The target is a ribosomal protein eL8/eL30/eS12/Gadd45 domain-containing protein from an Acholeplasmataceae bacterium.

Target sequence: MNKGLQIIGLAYKAGKLVTGEDKVLRMLKQNKLCLVLVAKDASPKTIDKFDRKAYFYKTPINLDYTCDELSQSIGKPMIKILGLTDKGFFEALKRNLNGGAMHES

Starting nanobody binder, numbered sequentially rather than by an antibody scheme: EVQLVESGGGLVQPGRSLTLSCAASGFTVDDNIMGWYRQAPGKQRELVAAIFDDIIFYADSVKGRFTISRDNAKNSIYLQMNSLRPEDTALYYCAAEEDVGGGLEEYWGQGTQVTVSS

Predicted complex (target, then binder):
């Protein structure tokens, strides 16, 4: 469980995460993301929006973590949406997910 | 109590090599994020290399020249620095992140100086 958040935190320090709804959407449309992370306690409207966009651009989406967990992992407040740009970190994260499946979108 | 102790710094000529060591106590390097950071005078501290499980990261400025490694038996990490350049001159820190149940804790060594000069 916490290994996933540690991997997310390291990816942020390594410059392989982008934050913010607008930037994540822009990079998603450019096919520059390996994974979209959306807080599971984000509004249903927000979750549906990103689920549909990730599906359209054929990018996996992860809904395993809360806003508080994502925020703590990167040391920033109010983090609901993240984009991962590095395949190596994505593969490491996939290996460390417990009980959850990535949504292919 | 967690302690990180760096060693191996020094004054070397450009093109030479150094190996930095970081001995950890109070936690296990195997299951935690370990990293090397550096800070040159007047600049912000930057991540140079990190190791976590099977993940290894290098800053672009050191790829191909620096190698991070972990020795679980000695509870230590190392930074092999080859082909050193004057711009590698900095105070080098060992750092760790540990999951302590209620969040992540960061630990820092006191640093070891690397000076690359003719």
């Amino acid at each position: 469980m916490n290994k996933g958040l540690q991997i997310i935190g390291l990816a942020y320090k390594a410059g392989k995460l982008v934050t913010g709804e607008d930037k994540v959407l822009r990079m998603l449309k450019q096919n520059k993301l390996c994974l979209v992370l959306v807080a599971k306690d984000a509004s249903p409207k927000t979750i549906d929006k990103f689920d549909r966009k990730a599906y359209f651009y054929k990018t996996p989406i992860n809904l395993d973590y809360t806003c508080d967990e994502l925020s703590q992992s990167i040391g920033k407040p109010m983090i609901k949406i993240l984009g991962l740009t590095d395949k190596g970190f994505f593969e490491a994260l996939k290996r460390n997910l417990n009980g959850g499946a990535m949504h292919e979108s | 109590e967690v302690q990180l102790v760096e060693s191996g710094g020094g004054l070397v000529q450009p093109g030479r090599s150094l190996t930095l060591s970081c001995a950890a106590s109070g936690f296990t390097v195997d299951d935690n994020i370990m990293g090397w950071y550096r800070q040159a005078p007047g600049k912000q501290r930057e991540l140079v290399a990190a190791i976590f499980d099977d993940i290894i990261f290098y800053a672009d400025s050191v790829k191909g020249r620096f190698t991070i490694s972990r020795d679980n038996a000695k509870n230590s990490i190392y930074l092999q620095m080859n082909s050193l350049r004057p711009e590698d001159t900095a105070l080098y820190y060992c750092a760790a992140e540990e999951d302590v149940g209620g969040g992540l804790e960061e630990y820092w060594g006191q640093g070891t100086q690397v000076t690359v000069s003719s």

All structures and outcomes here are computational predictions about the interface, not measurements.

The first design carries the binder mutations Phe57→Tyr/Gly103→Arg and ranks higher than the starting nanobody. In CDR2, Tyr57 keeps the old ring's contact with target Ala14 and also reaches target Phe89. Position 103 in CDR3 has no consistent partner before or after, so the added aromatic packing is the more visible explanation, though the two effects aren't separated. Both mutations are carried forward.

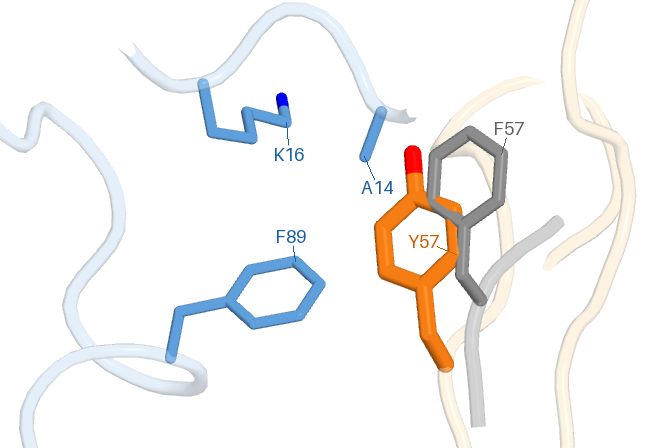
Phe57→Tyr beside target Ala14, Lys16 and Phe89, with the old side chain in gray, the new one in orange and target residues in blue. The close-ups each come from a single predicted structure, whose polar contacts are dashed; the description keeps to bonds found in a majority of the models.

Adding Ile33→His/Glu97→Lys is predicted to destabilize the complex severely. Ile33 in CDR1 rests on target Gln6, and Glu97 in CDR3 forms a salt bridge with target Lys13. The mutant has no reliable binding geometry to inspect, but a lysine facing another lysine plausibly turns attraction into repulsion.

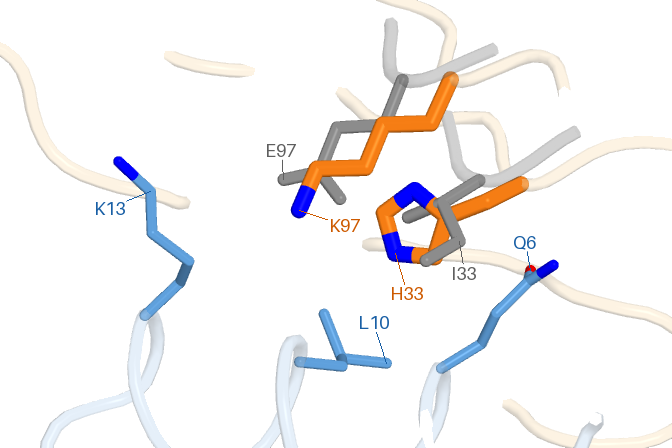
Ile33→His/Glu97→Lys with target Gln6, Leu10 and Lys13.

Ile55→Arg/Leu104→Gln ranks far lower than the best design so far. Both original side chains make hydrophobic contacts, Ile55 with target Ile7 and Ala92, and Leu104 with target Met1. The mutant cannot be placed with confidence. Pushing a long, charged arginine into a nonpolar patch is a likely problem, although the glutamine may contribute.

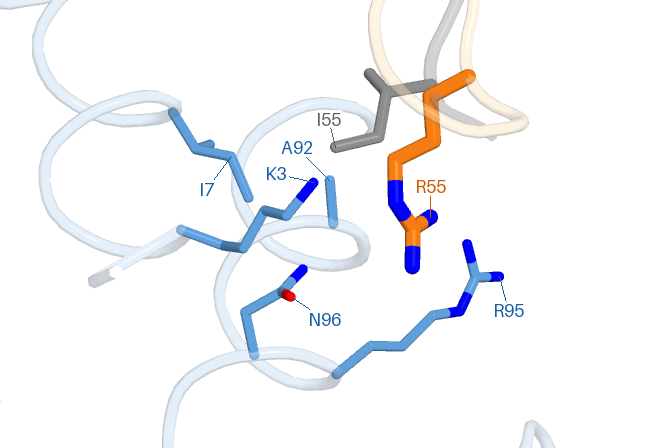
Ile55→Arg among target Lys3, Ile7, Ala92, Arg95 and Asn96.

The calculation strongly disfavors Phe52→Trp/Gly102→Asp. Phe52 lies across Lys3, Gln6 and Ile7 on the target's N-terminal helix, while Gly102 only grazes target Met1 and Gln72. No trustworthy complex emerges, so the cause is a guess: tryptophan may be too large for this spot, or CDR3 may need glycine's flexibility.

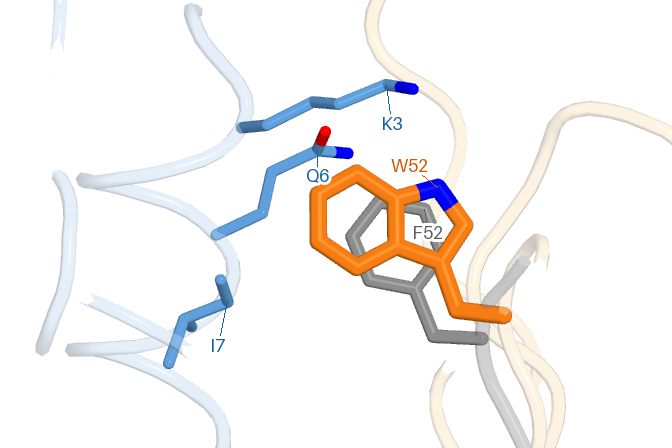
Phe52→Trp against target Lys3, Gln6 and Ile7.

With Phe52→Tyr/Asp53→Gly, the design ranks lower. Tyr52 still touches target Lys3 and Gln6 and adds a hydrogen bond to the latter, but it loses target Ile7. Gly53 gives up the aspartate's packing and salt bridge with target Lys3. The new hydrogen bond apparently doesn't make up for these losses.

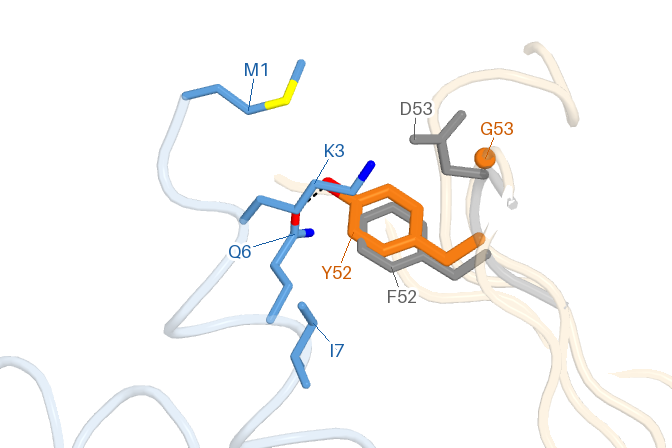
Phe52→Tyr/Asp53→Gly near target Met1, Lys3, Gln6 and Ile7.

Ile33→Val/Glu97→Thr is predicted to stabilize the complex and becomes the best design so far. Val33 contacts target Leu10 as well as Gln6. Thr97 trades the salt bridge with target Lys13 for a hydrogen bond and adds a backbone hydrogen bond to target Gln6.

The rest of CDR3 rearranges too. Binder Asp99 and Leu104 leave target Met1, binder Arg103 settles against target Gln72, and Leu104 gains a backbone hydrogen bond to that glutamine and packing with target Ser73. The smaller side chains may let the loop sit better on this second patch.

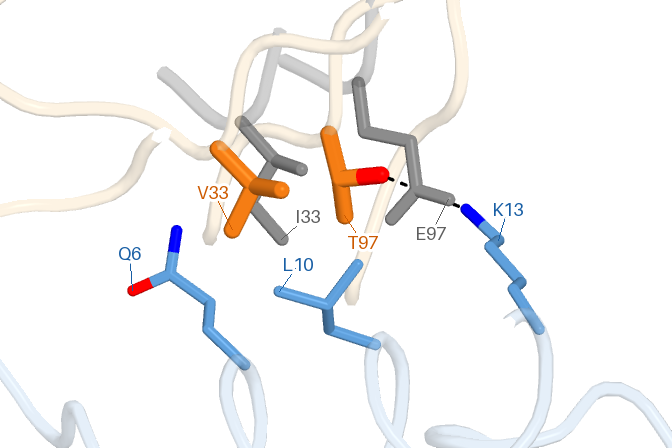
Ile33→Val/Glu97→Thr with target Gln6, Leu10 and Lys13.

On that background, Asp53→Leu/Glu106→Asp is favored by the calculation, and both mutations stay. Leu53 replaces the salt bridge to target Lys3 with packing against target Lys3 and Asn96, a reminder that lysine's long hydrocarbon stem can partner a nonpolar residue. Asp106 keeps the salt bridge to target Lys13 with a shorter side chain, and binder Asp99 gains a hydrogen bond to the backbone of target Asn2. Any of these could contribute.

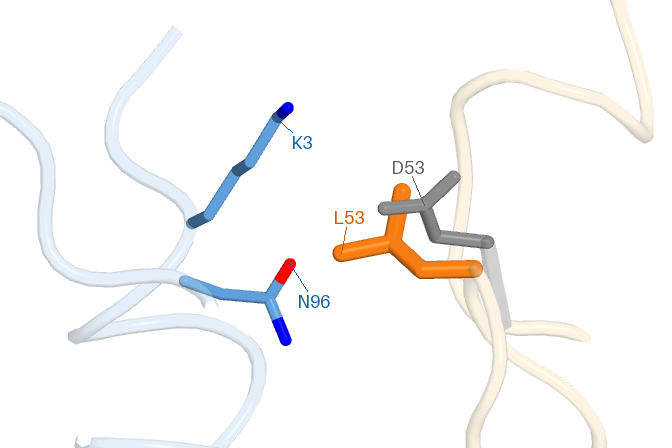
Asp53→Leu beside target Lys3 and Asn96.

Thr97→His/Leu104→Thr ranks lower than this new best design. His97 leans on target Lys13 without threonine's hydrogen bonds, and binder Asp106 loses its salt bridge to that lysine. Leu104 covers target Leu5, Gln6 and Ser73 and hydrogen-bonds to Gln72, whereas Thr104 only brushes the last two. Binder Asp99 picks up target Gln6, but Leu53 loses target Asn96. Crowding at 97 and thinner packing at 104 are both plausible causes.

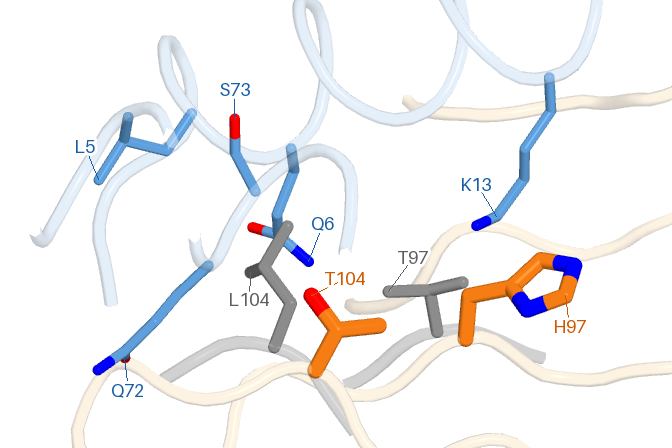
Thr97→His/Leu104→Thr with target Leu5, Gln6, Lys13, Gln72 and Ser73.

A large destabilization is predicted for Asp54→Met/Asp99→Leu. Asp54 forms a salt bridge with target Arg95, which methionine hardly reaches. Leu99 moves onto target Gln6, abandoning the aspartate's contact with target Met1 and its hydrogen bond to the Asn2 backbone. Binder Leu53 also slips off target Asn96. Greasy side chains seem a poor substitute for one or both of these polar interactions.

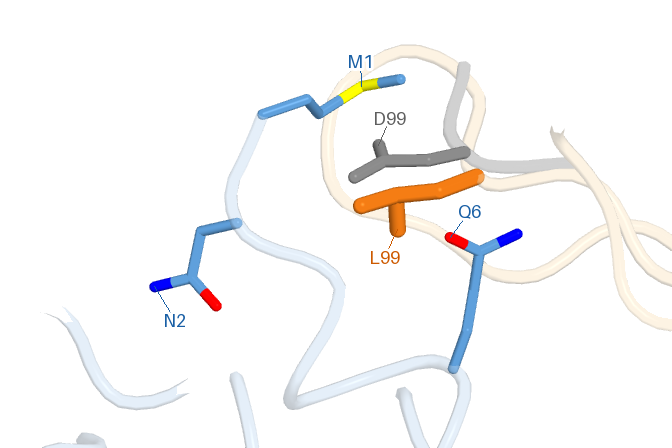
Asp99→Leu near target Met1, Asn2 and Gln6.

Thr97→Ile/Asp99→Gln ranks far lower. Ile97 keeps the backbone hydrogen bond to target Gln6 but, lacking a hydroxyl, can only pack against target Lys13. Gln99 preserves the aspartate's interactions with target Met1 and Asn2 and adds packing on Asn2. Such modest contact changes don't explain the size of the drop.

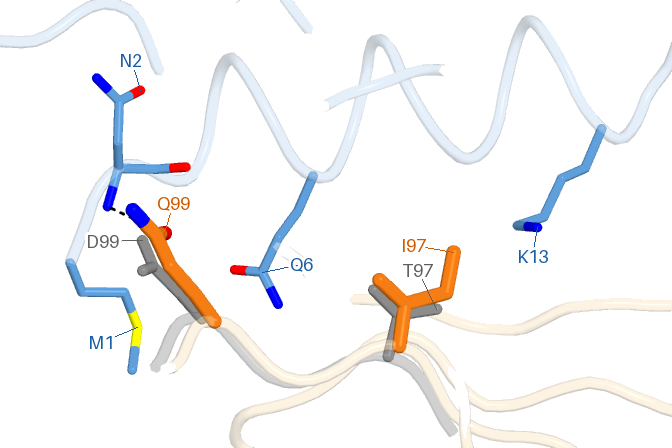
Thr97→Ile/Asp99→Gln with target Met1, Asn2, Gln6 and Lys13.

Next, Ala50→Arg/Tyr57→Phe is heavily disfavored, and no dependable binding mode is found. In the best design so far, Ala50 sits against target Leu10, and Tyr57 against target Ala14 and Phe89. Since the starting nanobody accommodates Phe57, suspicion falls on the arginine, which brings bulk and charge where a methyl group meets a leucine.

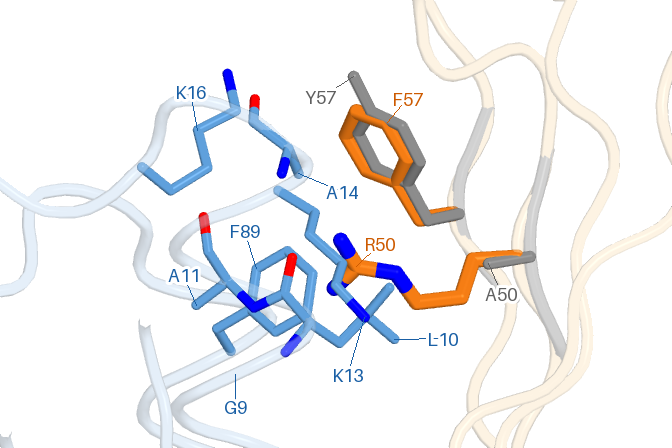
Ala50→Arg/Tyr57→Phe laid onto the earlier design's pose, with target residues including Leu10, Lys13, Ala14 and Phe89.

Phe52→Arg/Leu53→His is predicted to destabilize the complex greatly. Together, the original residues form a nonpolar surface over target Lys3, Gln6, Ile7 and Asn96. The mutant's placement is too uncertain to read contacts from, but losing that surface while bringing a positive charge near target Lys3 would be expected to hurt.

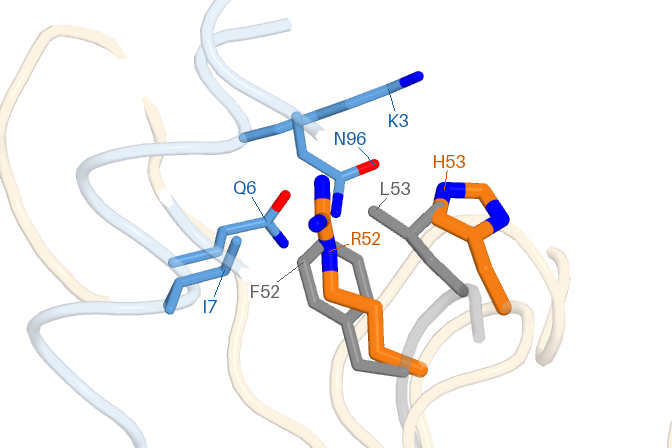
Phe52→Arg/Leu53→His superimposed on the earlier design's pose, with target Lys3, Gln6, Ile7 and Asn96.

The design with Ala50→Trp/Asp106→Glu ranks much lower and yields no convincing complex. Glu106 forms the same salt bridge to target Lys13 in earlier designs, making it the less likely culprit. More probably, the space between binder position 50 and target Leu10 cannot hold a large side chain, which would fit the arginine result too.

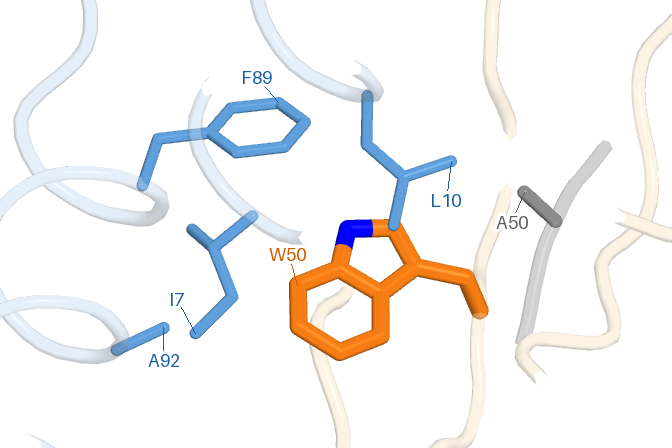
Ala50→Trp among target Ile7, Leu10, Phe89 and Ala92.

Phe52→Trp/Leu53→Glu is strongly disfavored by the calculation, again without a reliable structure. Glutamate might look like a partner for target Lys3, but it replaces a leucine that packs against that lysine and target Asn96. Both designs containing Trp52 fare alike, suggesting that the larger ring fits poorly on the target helix, although it is never tested alone.

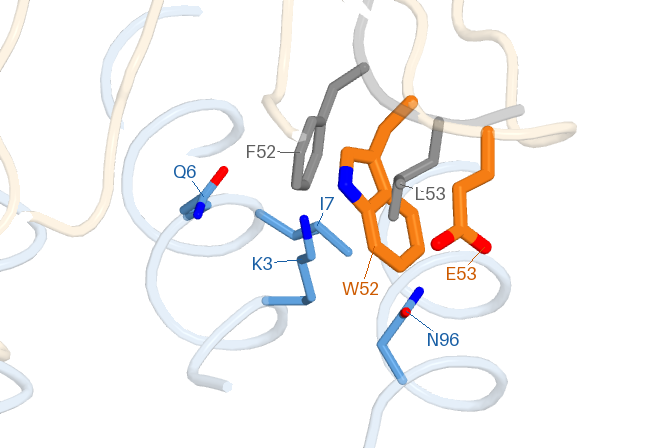
Phe52→Trp/Leu53→Glu beside target Lys3, Gln6, Ile7 and Asn96.

Val33→Ile/Ile55→Val leaves the ranking essentially unchanged and is not adopted. Position 33 still contacts target Gln6 and Leu10, and position 55 still contacts target Ile7 and Ala92. Elsewhere, binder Asp99 and Leu104 gain interactions with target Met1, Leu53 loses target Asn96, and Thr97 exchanges its hydrogen bonds for packing on target Lys13. Both mutated sites seem to tolerate either branched residue, and the Thr97 hydrogen bonds appear replaceable.

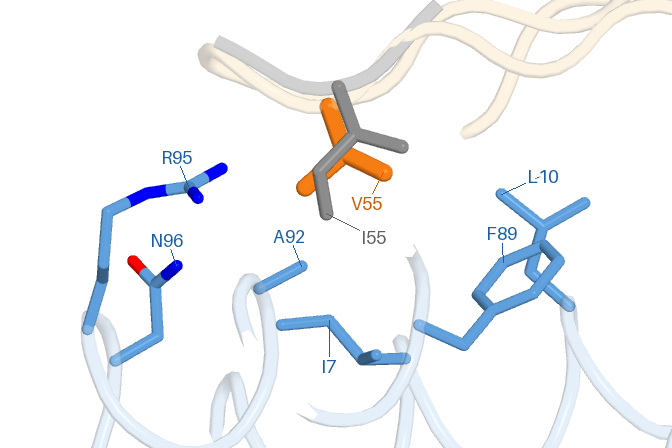
Ile55→Val with target Ile7, Leu10, Phe89, Ala92, Arg95 and Asn96.

Asp54→Tyr/Arg103→Gln ranks far below the best design so far. Tyr54 packs against target Ala92 and Arg95 and hydrogen-bonds to target Asn96 and the Ala92 backbone. However, the salt bridge to Arg95 is gone, as is the one that binder Arg103 now makes with target Asp68. Gln103 retains only the packing on target Gln72, and Leu53 loses target Asn96. The charge pairs, one or both, seem worth more than the new contacts.

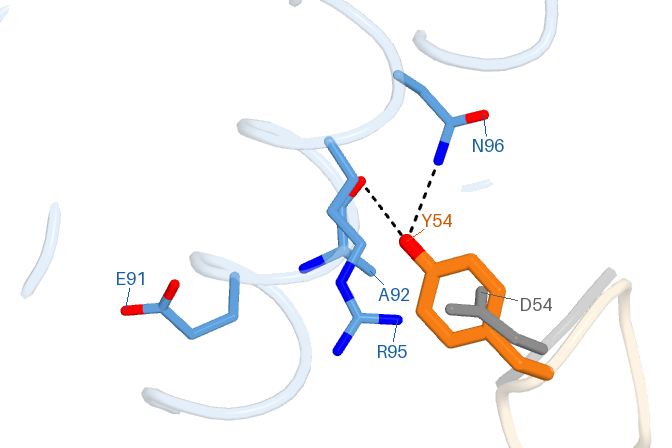
Asp54→Tyr near target Glu91, Ala92, Arg95 and Asn96.

For Glu98→Leu/Glu105→Tyr, the prediction is a sharply destabilized complex. Glu98 only skims target Gln6, Glu105 has no lasting partner, and neither replacement engages the target, so direct contacts don't explain it. Binder Leu53 does lose target Asn96, and Leu104 its backbone hydrogen bond to target Gln72. The glutamates may matter through loop shape or overall charge.

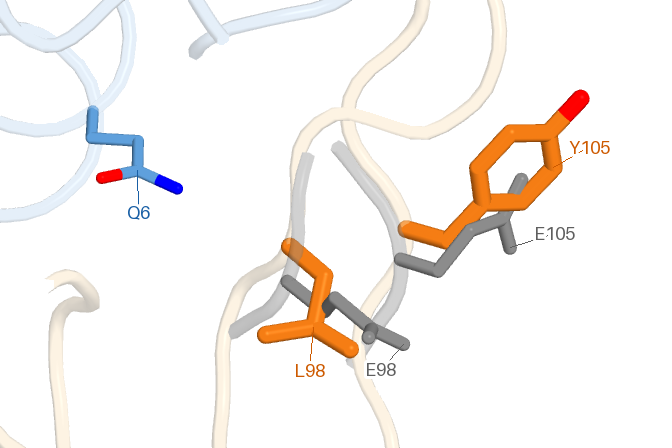
Glu98→Leu/Glu105→Tyr with target Gln6.

Phe52→Tyr/Asp106→Glu is neither favored nor disfavored, so the best design so far stands. Tyr52 stays on target Gln6 and Ile7 while losing Lys3, and Glu106 maintains the salt bridge to target Lys13. This hints that the earlier decline with Phe52→Tyr/Asp53→Gly owes more to the glycine or to the lost Ile7 contact than to tyrosine as such.

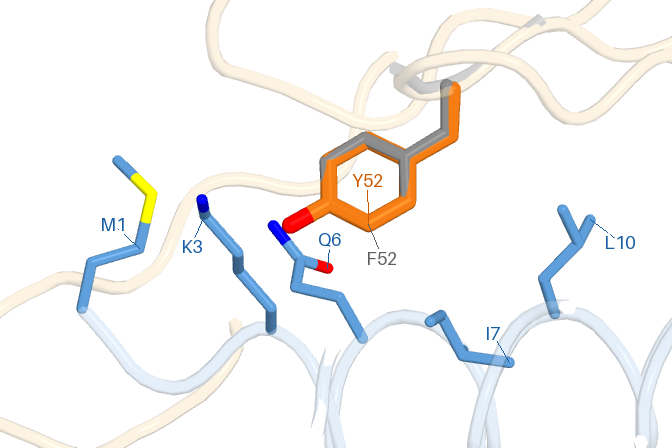
Phe52→Tyr against target Met1, Lys3, Gln6, Ile7 and Leu10.

The best design overall carries Ile33→Val/Asp53→Leu/Phe57→Tyr/Glu97→Thr/Gly103→Arg/Glu106→Asp. It ranks far higher than the starting nanobody, and its interface is predicted with moderate confidence.

Final sequence: EVQLVESGGGLVQPGRSLTLSCAASGFTVDDNVMGWYRQAPGKQRELVAAIFLDIIYYADSVKGRFTISRDNAKNSIYLQMNSLRPEDTALYYCAATEDVGGRLEDYWGQGTQVTVSS

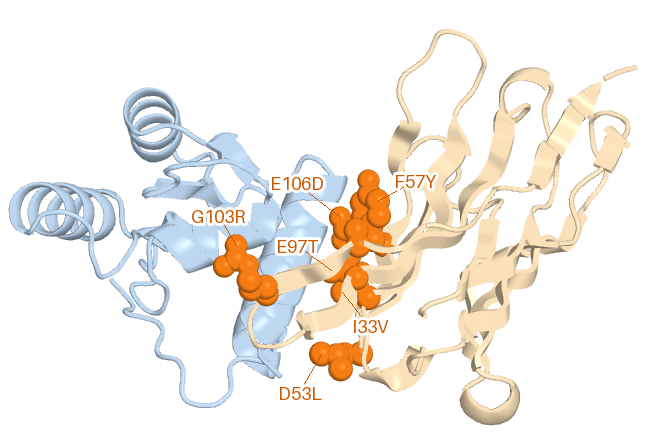
The whole final complex, with the target in pale blue, the binder in pale orange and side chains that differ from the start as orange spheres.

Against this target, the predictions favor a closely fitted nonpolar center over the N-terminal helix and neighboring Phe89 and Ala92. On the binder, that means valine or isoleucine at 33 and 55, a small alanine at 50, phenylalanine or tyrosine at 52, leucine at 53 and tyrosine at 57. Framework Leu47 rests on target Lys13 and Ala14, and Leu104 spans target Leu5, Gln6 and Ser73.

Around that center, they favor matched charges and compact polar residues: binder Asp54 for target Arg95, Arg103 for target Asp68, Thr97 and either acid at 106 for target Lys13, and Asp99 for the target's N-terminal backbone. Because the mutations come in pairs, these individual preferences remain inferences. The calculation argues against bulk at binder position 50, tryptophan or arginine at 52, arginine at 55, polar replacements for Leu104, and stripping the acids from 54 or CDR3, even those that make little contact with the target.